# Fitting a helical minibinder to RelB

A surface that mixes oily side chains with arginines and lysines poses an awkward chemical problem. Hydrocarbon is best hidden from water, while a charge is costly to cover unless it finds a partner. The bacterial addiction module antitoxin RelB presented such a surface to a 63-residue minibinder with two helices.

Target sequence: MGQKGKLNIKYHPKVKSEDIPRLSSNIAVRIENAIRNRLMVNPIKYGFYLRGTLSGYRKLRVGDWRIIYRIVDKEIRIIAIGNRKDVYKFANIRK

Starting binder: QESLFDLYRAVAAQLSPAQIAQAIRNSREDFERAERNAPQEFREDDEIEAIVDGKKPKKKKNQ

All structures and effects on binding described here were predicted by a model, and none was measured at the bench. Each mutant was made from the best design so far, called the baseline, and compared with it. Its substitutions were carried forward only if it came out ahead.

## Helix 1 and the near end of helix 2

The first mutant, L7K+E35G, came out behind the starting binder in the prediction. It put a charge on binder helix 1 and a flexible glycine in helix 2. Neither design could be placed reliably on the target, so contacts could not explain the difference.

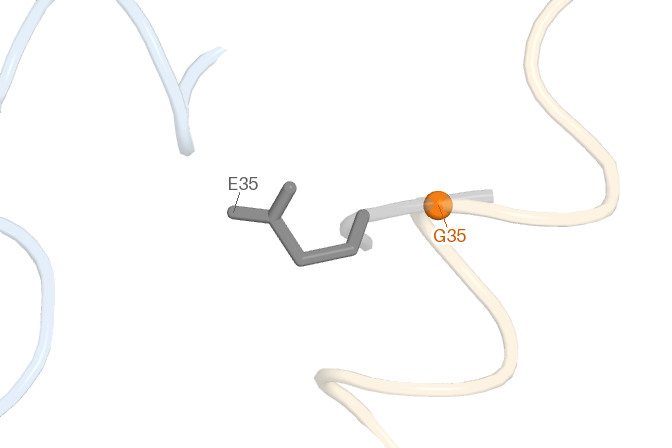
E35G, with the old binder laid onto the new pose: the old side chain is gray, the new one orange, and target residues, blue in close-ups, are too distant to appear here. Only one of the repeated predictions is pictured each time, with dashes for its possible hydrogen bonds; only those that persist from model to model count as bonds in the text.

N26Q came out ahead in the prediction and became the baseline. The binder now had a well-defined pose, in which its Q26, on helix 2, hydrogen-bonded to target N26 and rested against target R30. Glutamine carries the same amide as asparagine one carbon farther out, and that reach may have made the difference.

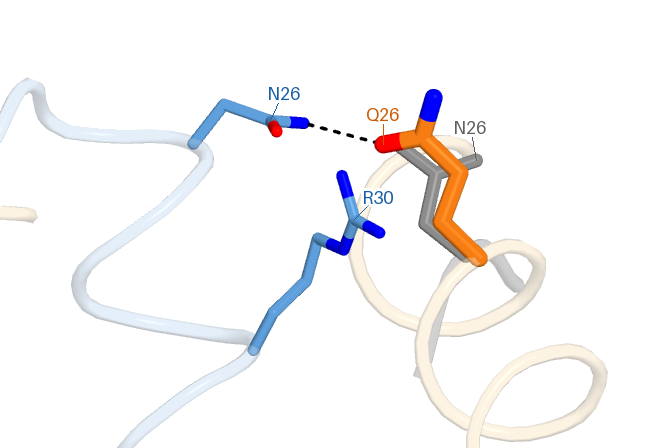
N26Q on the binder, with target N26 and R30.

With L7E+S27V, the design fell far behind in the prediction. In the baseline, binder L7 lay against target K16 and I20, and binder S27 hydrogen-bonded to target N33. The mutant had no dependable pose. Glutamate is a poor neighbor for isoleucine and valine lacks serine's hydroxyl, so either substitution could have hurt.

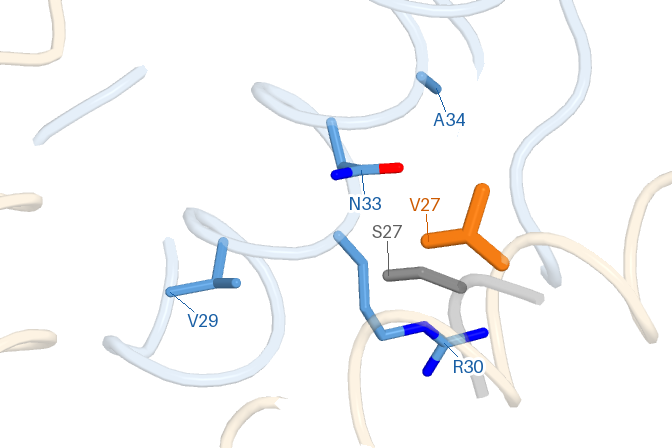
S27V beside target V29, R30, N33 and A34.

L7Y+A23Y also landed far behind in the prediction, its placement uncertain. Large rings replaced the binder leucine next to target K16 and I20 and the small alanine facing target V29. Crowding was plausible, but could not be pinned on either site.

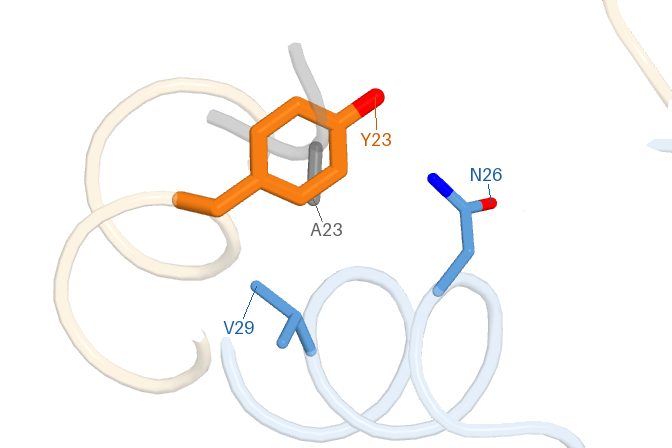
A23Y near target N26 and V29, with the mutant laid onto the baseline's pose.

## Helix 2 and the target's basic face

The prediction put E2M+A38G+F42D far ahead, and all three substitutions entered the baseline. The pose shifted. Binder F42 had lacked a stable partner, whereas D42 formed salt bridges with target K59 and R61. Binder A38 had leaned on target K45, while G38 hydrogen-bonded through its backbone to target R61. In the binder's opening loop, E2 had only grazed target Y11, and M2 made no lasting contact.

Elsewhere, binder L4 gained a backbone hydrogen bond to target Y11, and binder D30 reached target V62 and G63. Binder A34 and E35 gave up contacts with target R38, Y46 and K45. An added acid may have drawn helix 2 toward the basic strand, but no single substitution could be credited.

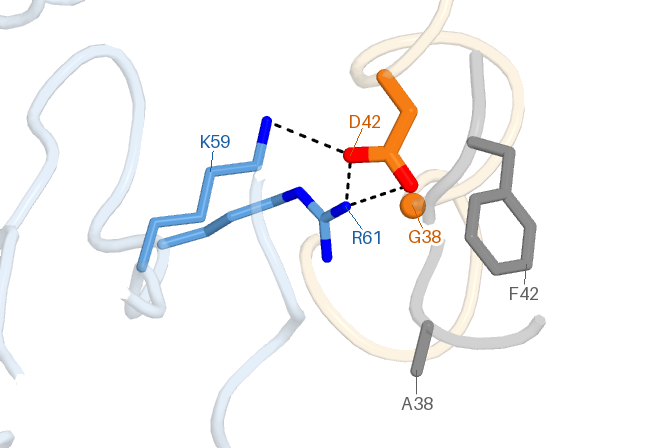
F42D and A38G with target K59 and R61, the old binder laid onto the new pose.

D30R+D45W came out far behind in the prediction. Binder D30 had formed a salt bridge with target R30, and binder D45 had paired with target K59, R66 and R84 while hydrogen-bonding to target Y88. With one acid reversed in charge and the other replaced by a bulky ring, no reliable pose remained, probably because the binder no longer complemented this positive surface.

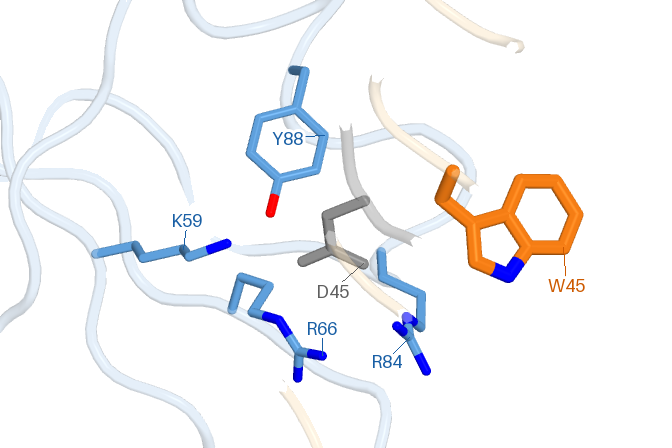
D45W among target K59, R66, R84 and Y88, with the mutant laid onto the baseline's pose.

A12I+F31V+E41R finished far behind in the prediction too. Binder E41 had made a salt bridge with target R66 and a backbone hydrogen bond to target R84, but R41 found no consistent partner. Binder F31 had covered target R38 and Y46, whereas the smaller valine only brushed N37 and R38. Binder position 12 moved from target S25 to V29. Charge repulsion and lost packing may both have contributed.

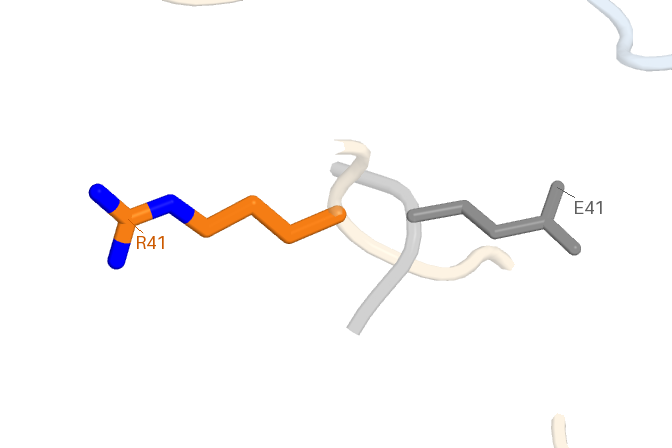
E41R, with the old binder laid onto the new pose and no target residue near enough to draw.

On its own, E41P left the design far behind in the prediction. The proline touched target F48 in place of the glutamate's links to R66 and R84. The pose shifted, and binder L4 lost target I9 and Y11. Proline has neither a charge nor a backbone NH and tends to bend helices, so the damage may have been as much geometric as electrostatic.

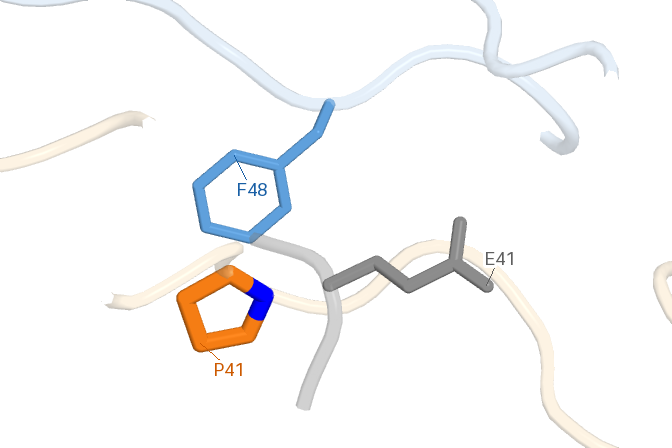
E41P beside target F48, with the old binder laid onto the new pose.

## Along the target's helix

For R9Y+A23Y+V52D, the predicted result was far behind the baseline. Binder Y9 lost the arginine's salt bridge with target E32, and binder D52 lost the valine's contact with target K89, despite its complementary charge. Binder Y23 spread across target S25, N26 and V29 in a shifted pose. Its wider footprint did not rescue the mutant, and its bulk may have helped displace the binder.

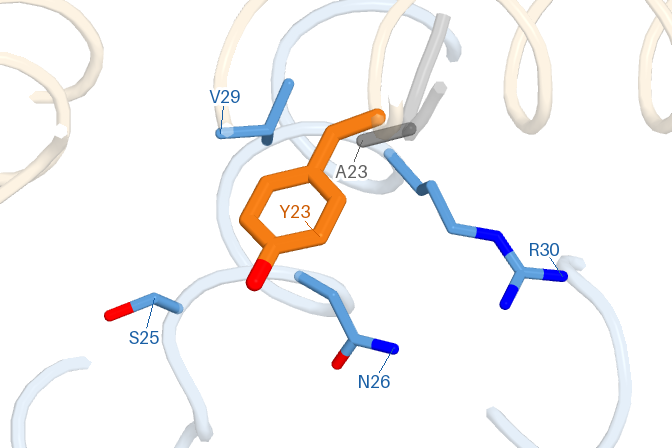
A23Y with target S25, N26, V29 and R30.

A23S+Q26I+D30L dropped far behind in the prediction and could not be placed with confidence. Serine made the binder's contact point for target V29 polar, isoleucine removed the amide that had bonded to target N26, and leucine removed the acid facing target R30. Both mutants lacking binder D30 had now fared badly, which suggested a need for its charge, though neither changed it alone.

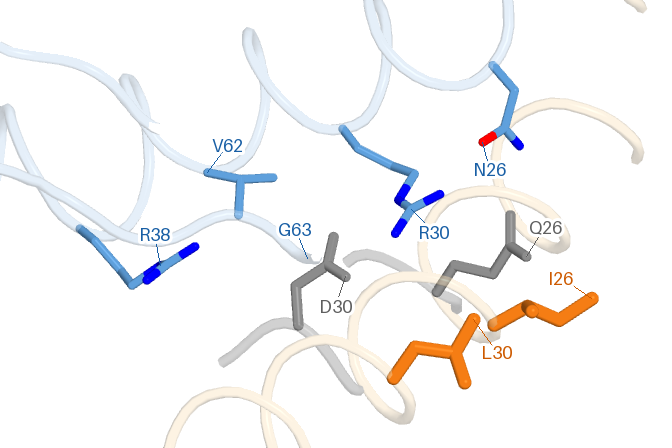
D30L and Q26I with target N26, R30, R38, V62 and G63, the mutant laid onto the baseline's pose.

## Helix 1 and the target's nonpolar patch

F5K+E44D came out behind in the prediction. Binder F5 had nestled against target E32, I35, R36 and M40, and lysine held none of them steadily. A flat, nonpolar ring presumably suited that stretch of hydrocarbon better. On binder helix 2, D44 kept its charge but, being shorter, only skimmed target R84, where glutamate had made a salt bridge.

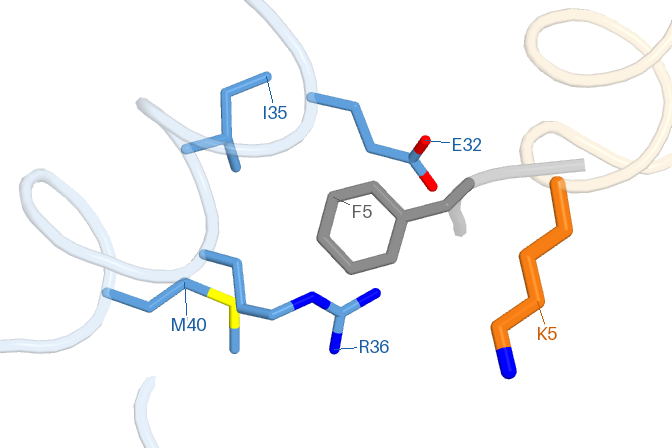
F5K with target E32, I35, R36 and M40.

The prediction placed V11E+E44D far behind. The salt bridge from binder position 44 to target R84 was lost again. Binder V11 had sat against target I20, L23 and A28, with a backbone hydrogen bond to S25, while E11 scarcely reached S25. The pose moved, taking binder F5 off target R36 and M40. Since the previous mutant shared E44D and suffered less, an acid at position 11 was the likelier cause of the larger drop.

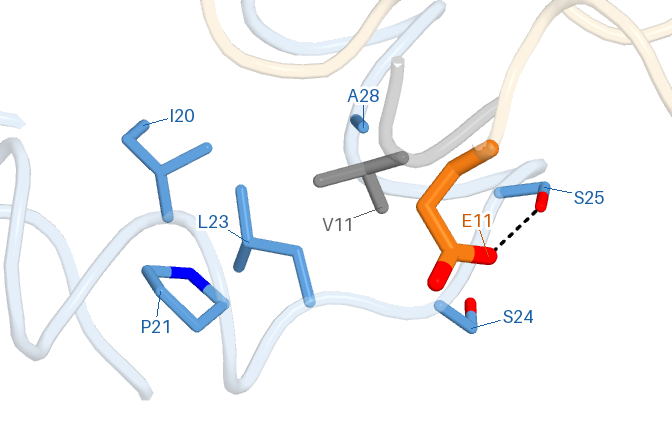
V11E with target I20, P21, L23, S24, S25 and A28.

Y8L+S27D+E49Q came out about level in the prediction and was not kept. Binder L8 retained the tyrosine's packing with target I20, A28, I31 and E32, but gave up L23, I35 and a hydrogen bond to Y11. Binder position 27 traded its hydrogen bond to target N33 for salt bridges with R30 and R38. Binder position 49 left target Y88 and bonded to the backbone of R51. Gains and losses may have cancelled.

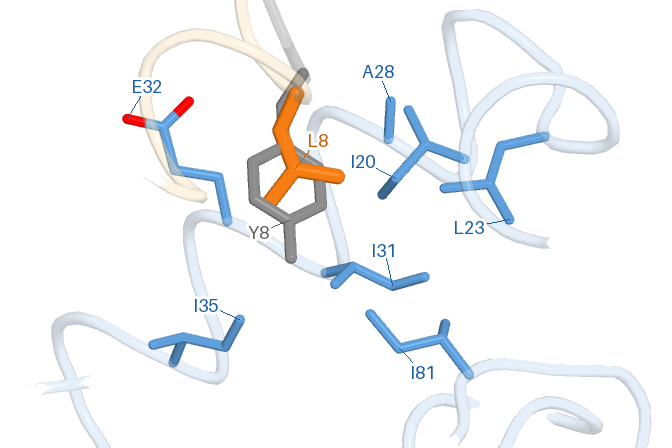
Y8L among target I20, L23, A28, I31, E32, I35 and I81.

Y8L+I24M moved ahead in the prediction and became the baseline. Binder L8 again occupied the patch around target I20, A28, I31 and E32. Binder I24 had hardly reached target V29 and N33, whereas the longer methionine settled against N33. Binder Q1 and M2 also engaged target Y11, and binder L4 gained target I35 while losing its backbone bond to Y11. The contrast with the previous mutant hinted that M24 helped, but neither substitution was tested alone.

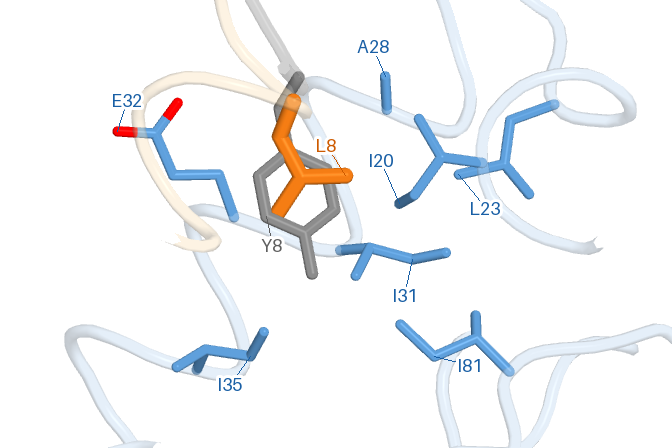
Y8L, here paired with I24M, shown with target residues including I20, A28, I31 and E32.

With L7W+R9I, the binder slipped behind in the prediction. Tryptophan kept the leucine's contacts with target K16 and I20 and hydrogen-bonded to target Y11. Isoleucine removed binder R9's uncomfortable closeness to target R36, but also its salt bridge with target E32, and made no stable contact of its own. That bridge, also missing with R9Y, was the most visible loss, though the large tryptophan may have carried a cost too.

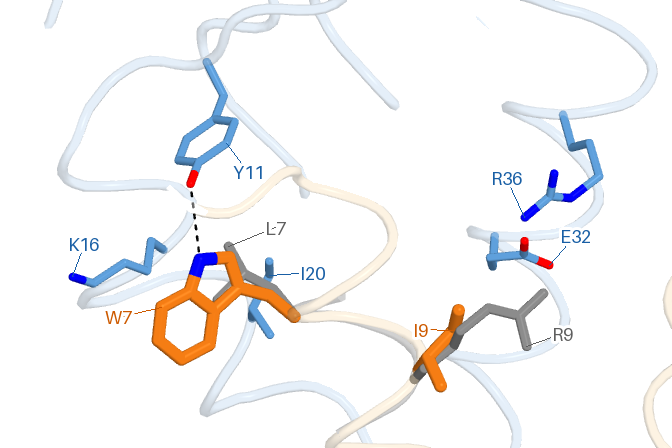
L7W and R9I with target Y11, K16, I20, E32 and R36.

## Across both halves of the interface

R33K+D42I+E49Y ran roughly even with the baseline in the prediction and was set aside. Binder K33 lost the arginine's salt bridge with target D64, along with its proximity to the like-charged R84. Binder I42 touched target F48 instead of pairing with K59 and R61, and binder Y49 lost the glutamate's hold on target K59 and Y88. In the shifted pose, binder E35 paired with target K45, perhaps compensating in part. The contacts did not fully explain this tolerance, but D42's salt bridges appeared dispensable in this setting.

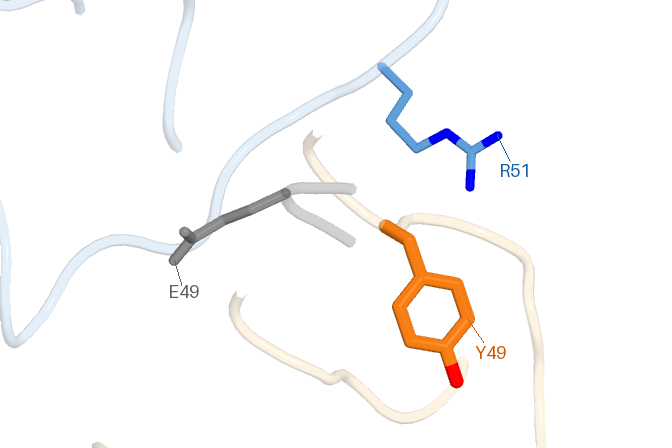
E49Y near target R51, with the old binder laid onto the new pose.

L4I+F5E ended far behind in the prediction. Binder F5 had lain against target I9, E32, I35, R36 and M40, while glutamate made only a glancing contact with Y11. Binder position 4 stayed on target Y11 but moved from I9 and I35 to K16 and I20, and the binder's opening loop let go of Y11. As with F5K, a charge seemed a poor replacement for the ring.

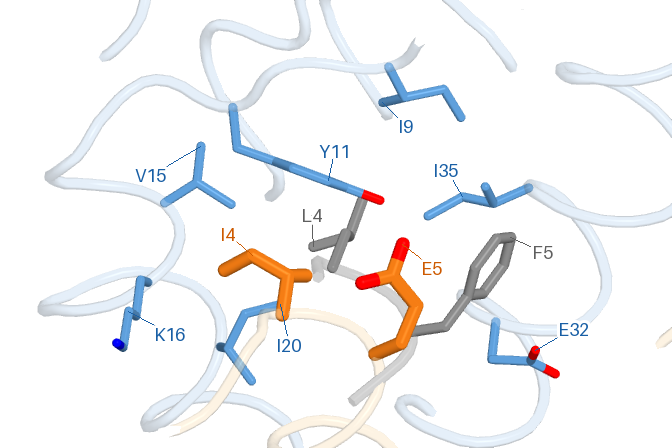
L4I and F5E with target I9, Y11, V15, K16, I20, E32 and I35.

V11R+F31L+R33E came out about level in the prediction, leaving the baseline unchanged. Binder R11 kept the contacts with target S25 and A28, and lay along target I20 and L23 while hydrogen-bonding to their backbones. Arginine's long hydrocarbon stem and hydrogen-donating tip may explain why it fitted where glutamate had not. Binder L31 kept target R38 but lost Y46, and binder E33 gave up target G63 and D64, merely grazing R61. The salt bridge between binder E41 and target R66 also disappeared, while binder E35 gained target K45 and Y46.

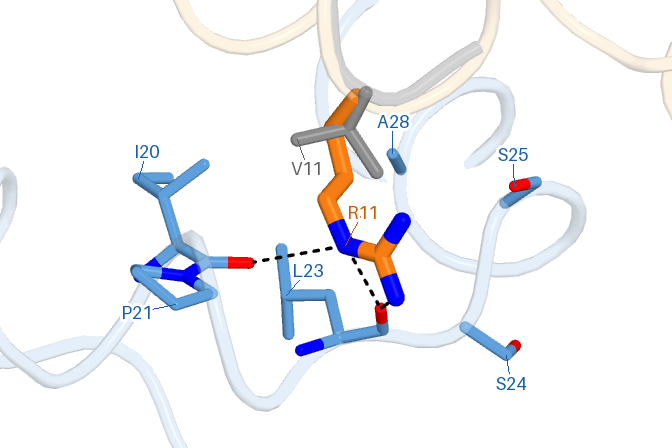
V11R with target I20, P21, L23, S24, S25 and A28.

## The whole interface

The best design in the series carried E2M+Y8L+I24M+N26Q+A38G+F42D. It came out far ahead of the start in the prediction, with a confidently modelled interface.

Its sequence: QMSLFDLLRAVAAQLSPAQIAQAMRQSREDFERAERNGPQEDREDDEIEAIVDGKKPKKKKNQ

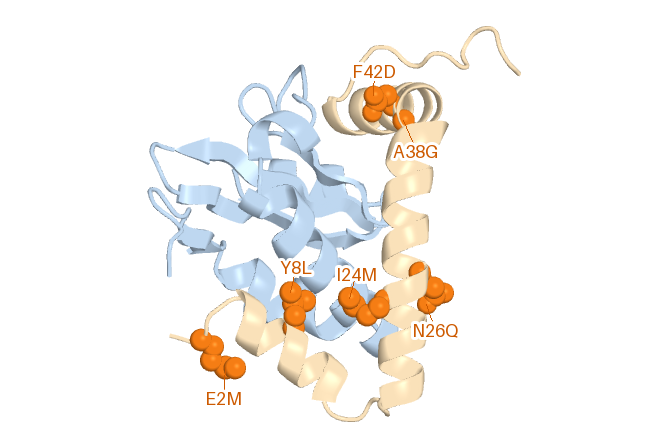
The whole final complex, with the target pale blue, the binder pale orange and side chains that differ from the start as orange spheres.

On binder helix 1, the predictions favored a nonpolar face of L4, F5, L7 and L8 over target I9, Y11, I20, I31 and I35, with binder R9 reaching target E32. Binder position 11 accepted valine or arginine. Early in helix 2, they favored a small A23, a flexible M24 and a hydrogen-bonding Q26 and S27 along target N26, V29 and N33, followed by a sizeable hydrophobic side chain at binder position 31. Only the gain from Q26 was isolated.

Along the rest of helix 2, the predictions favored acids facing basic residues: binder D30 at target R30, and binder E41, E44 and D45 around target K59, R66 and R84. Binder G38 and D42 belonged to the best design, although positions 33, 42 and 49 tolerated change.

The predictions argued most directly against proline at binder position 41. Combined mutants also warned against either charge at 5, an acid at 11, charges or large rings at 7, tyrosine at 23, and removing the acids at 30 and 45.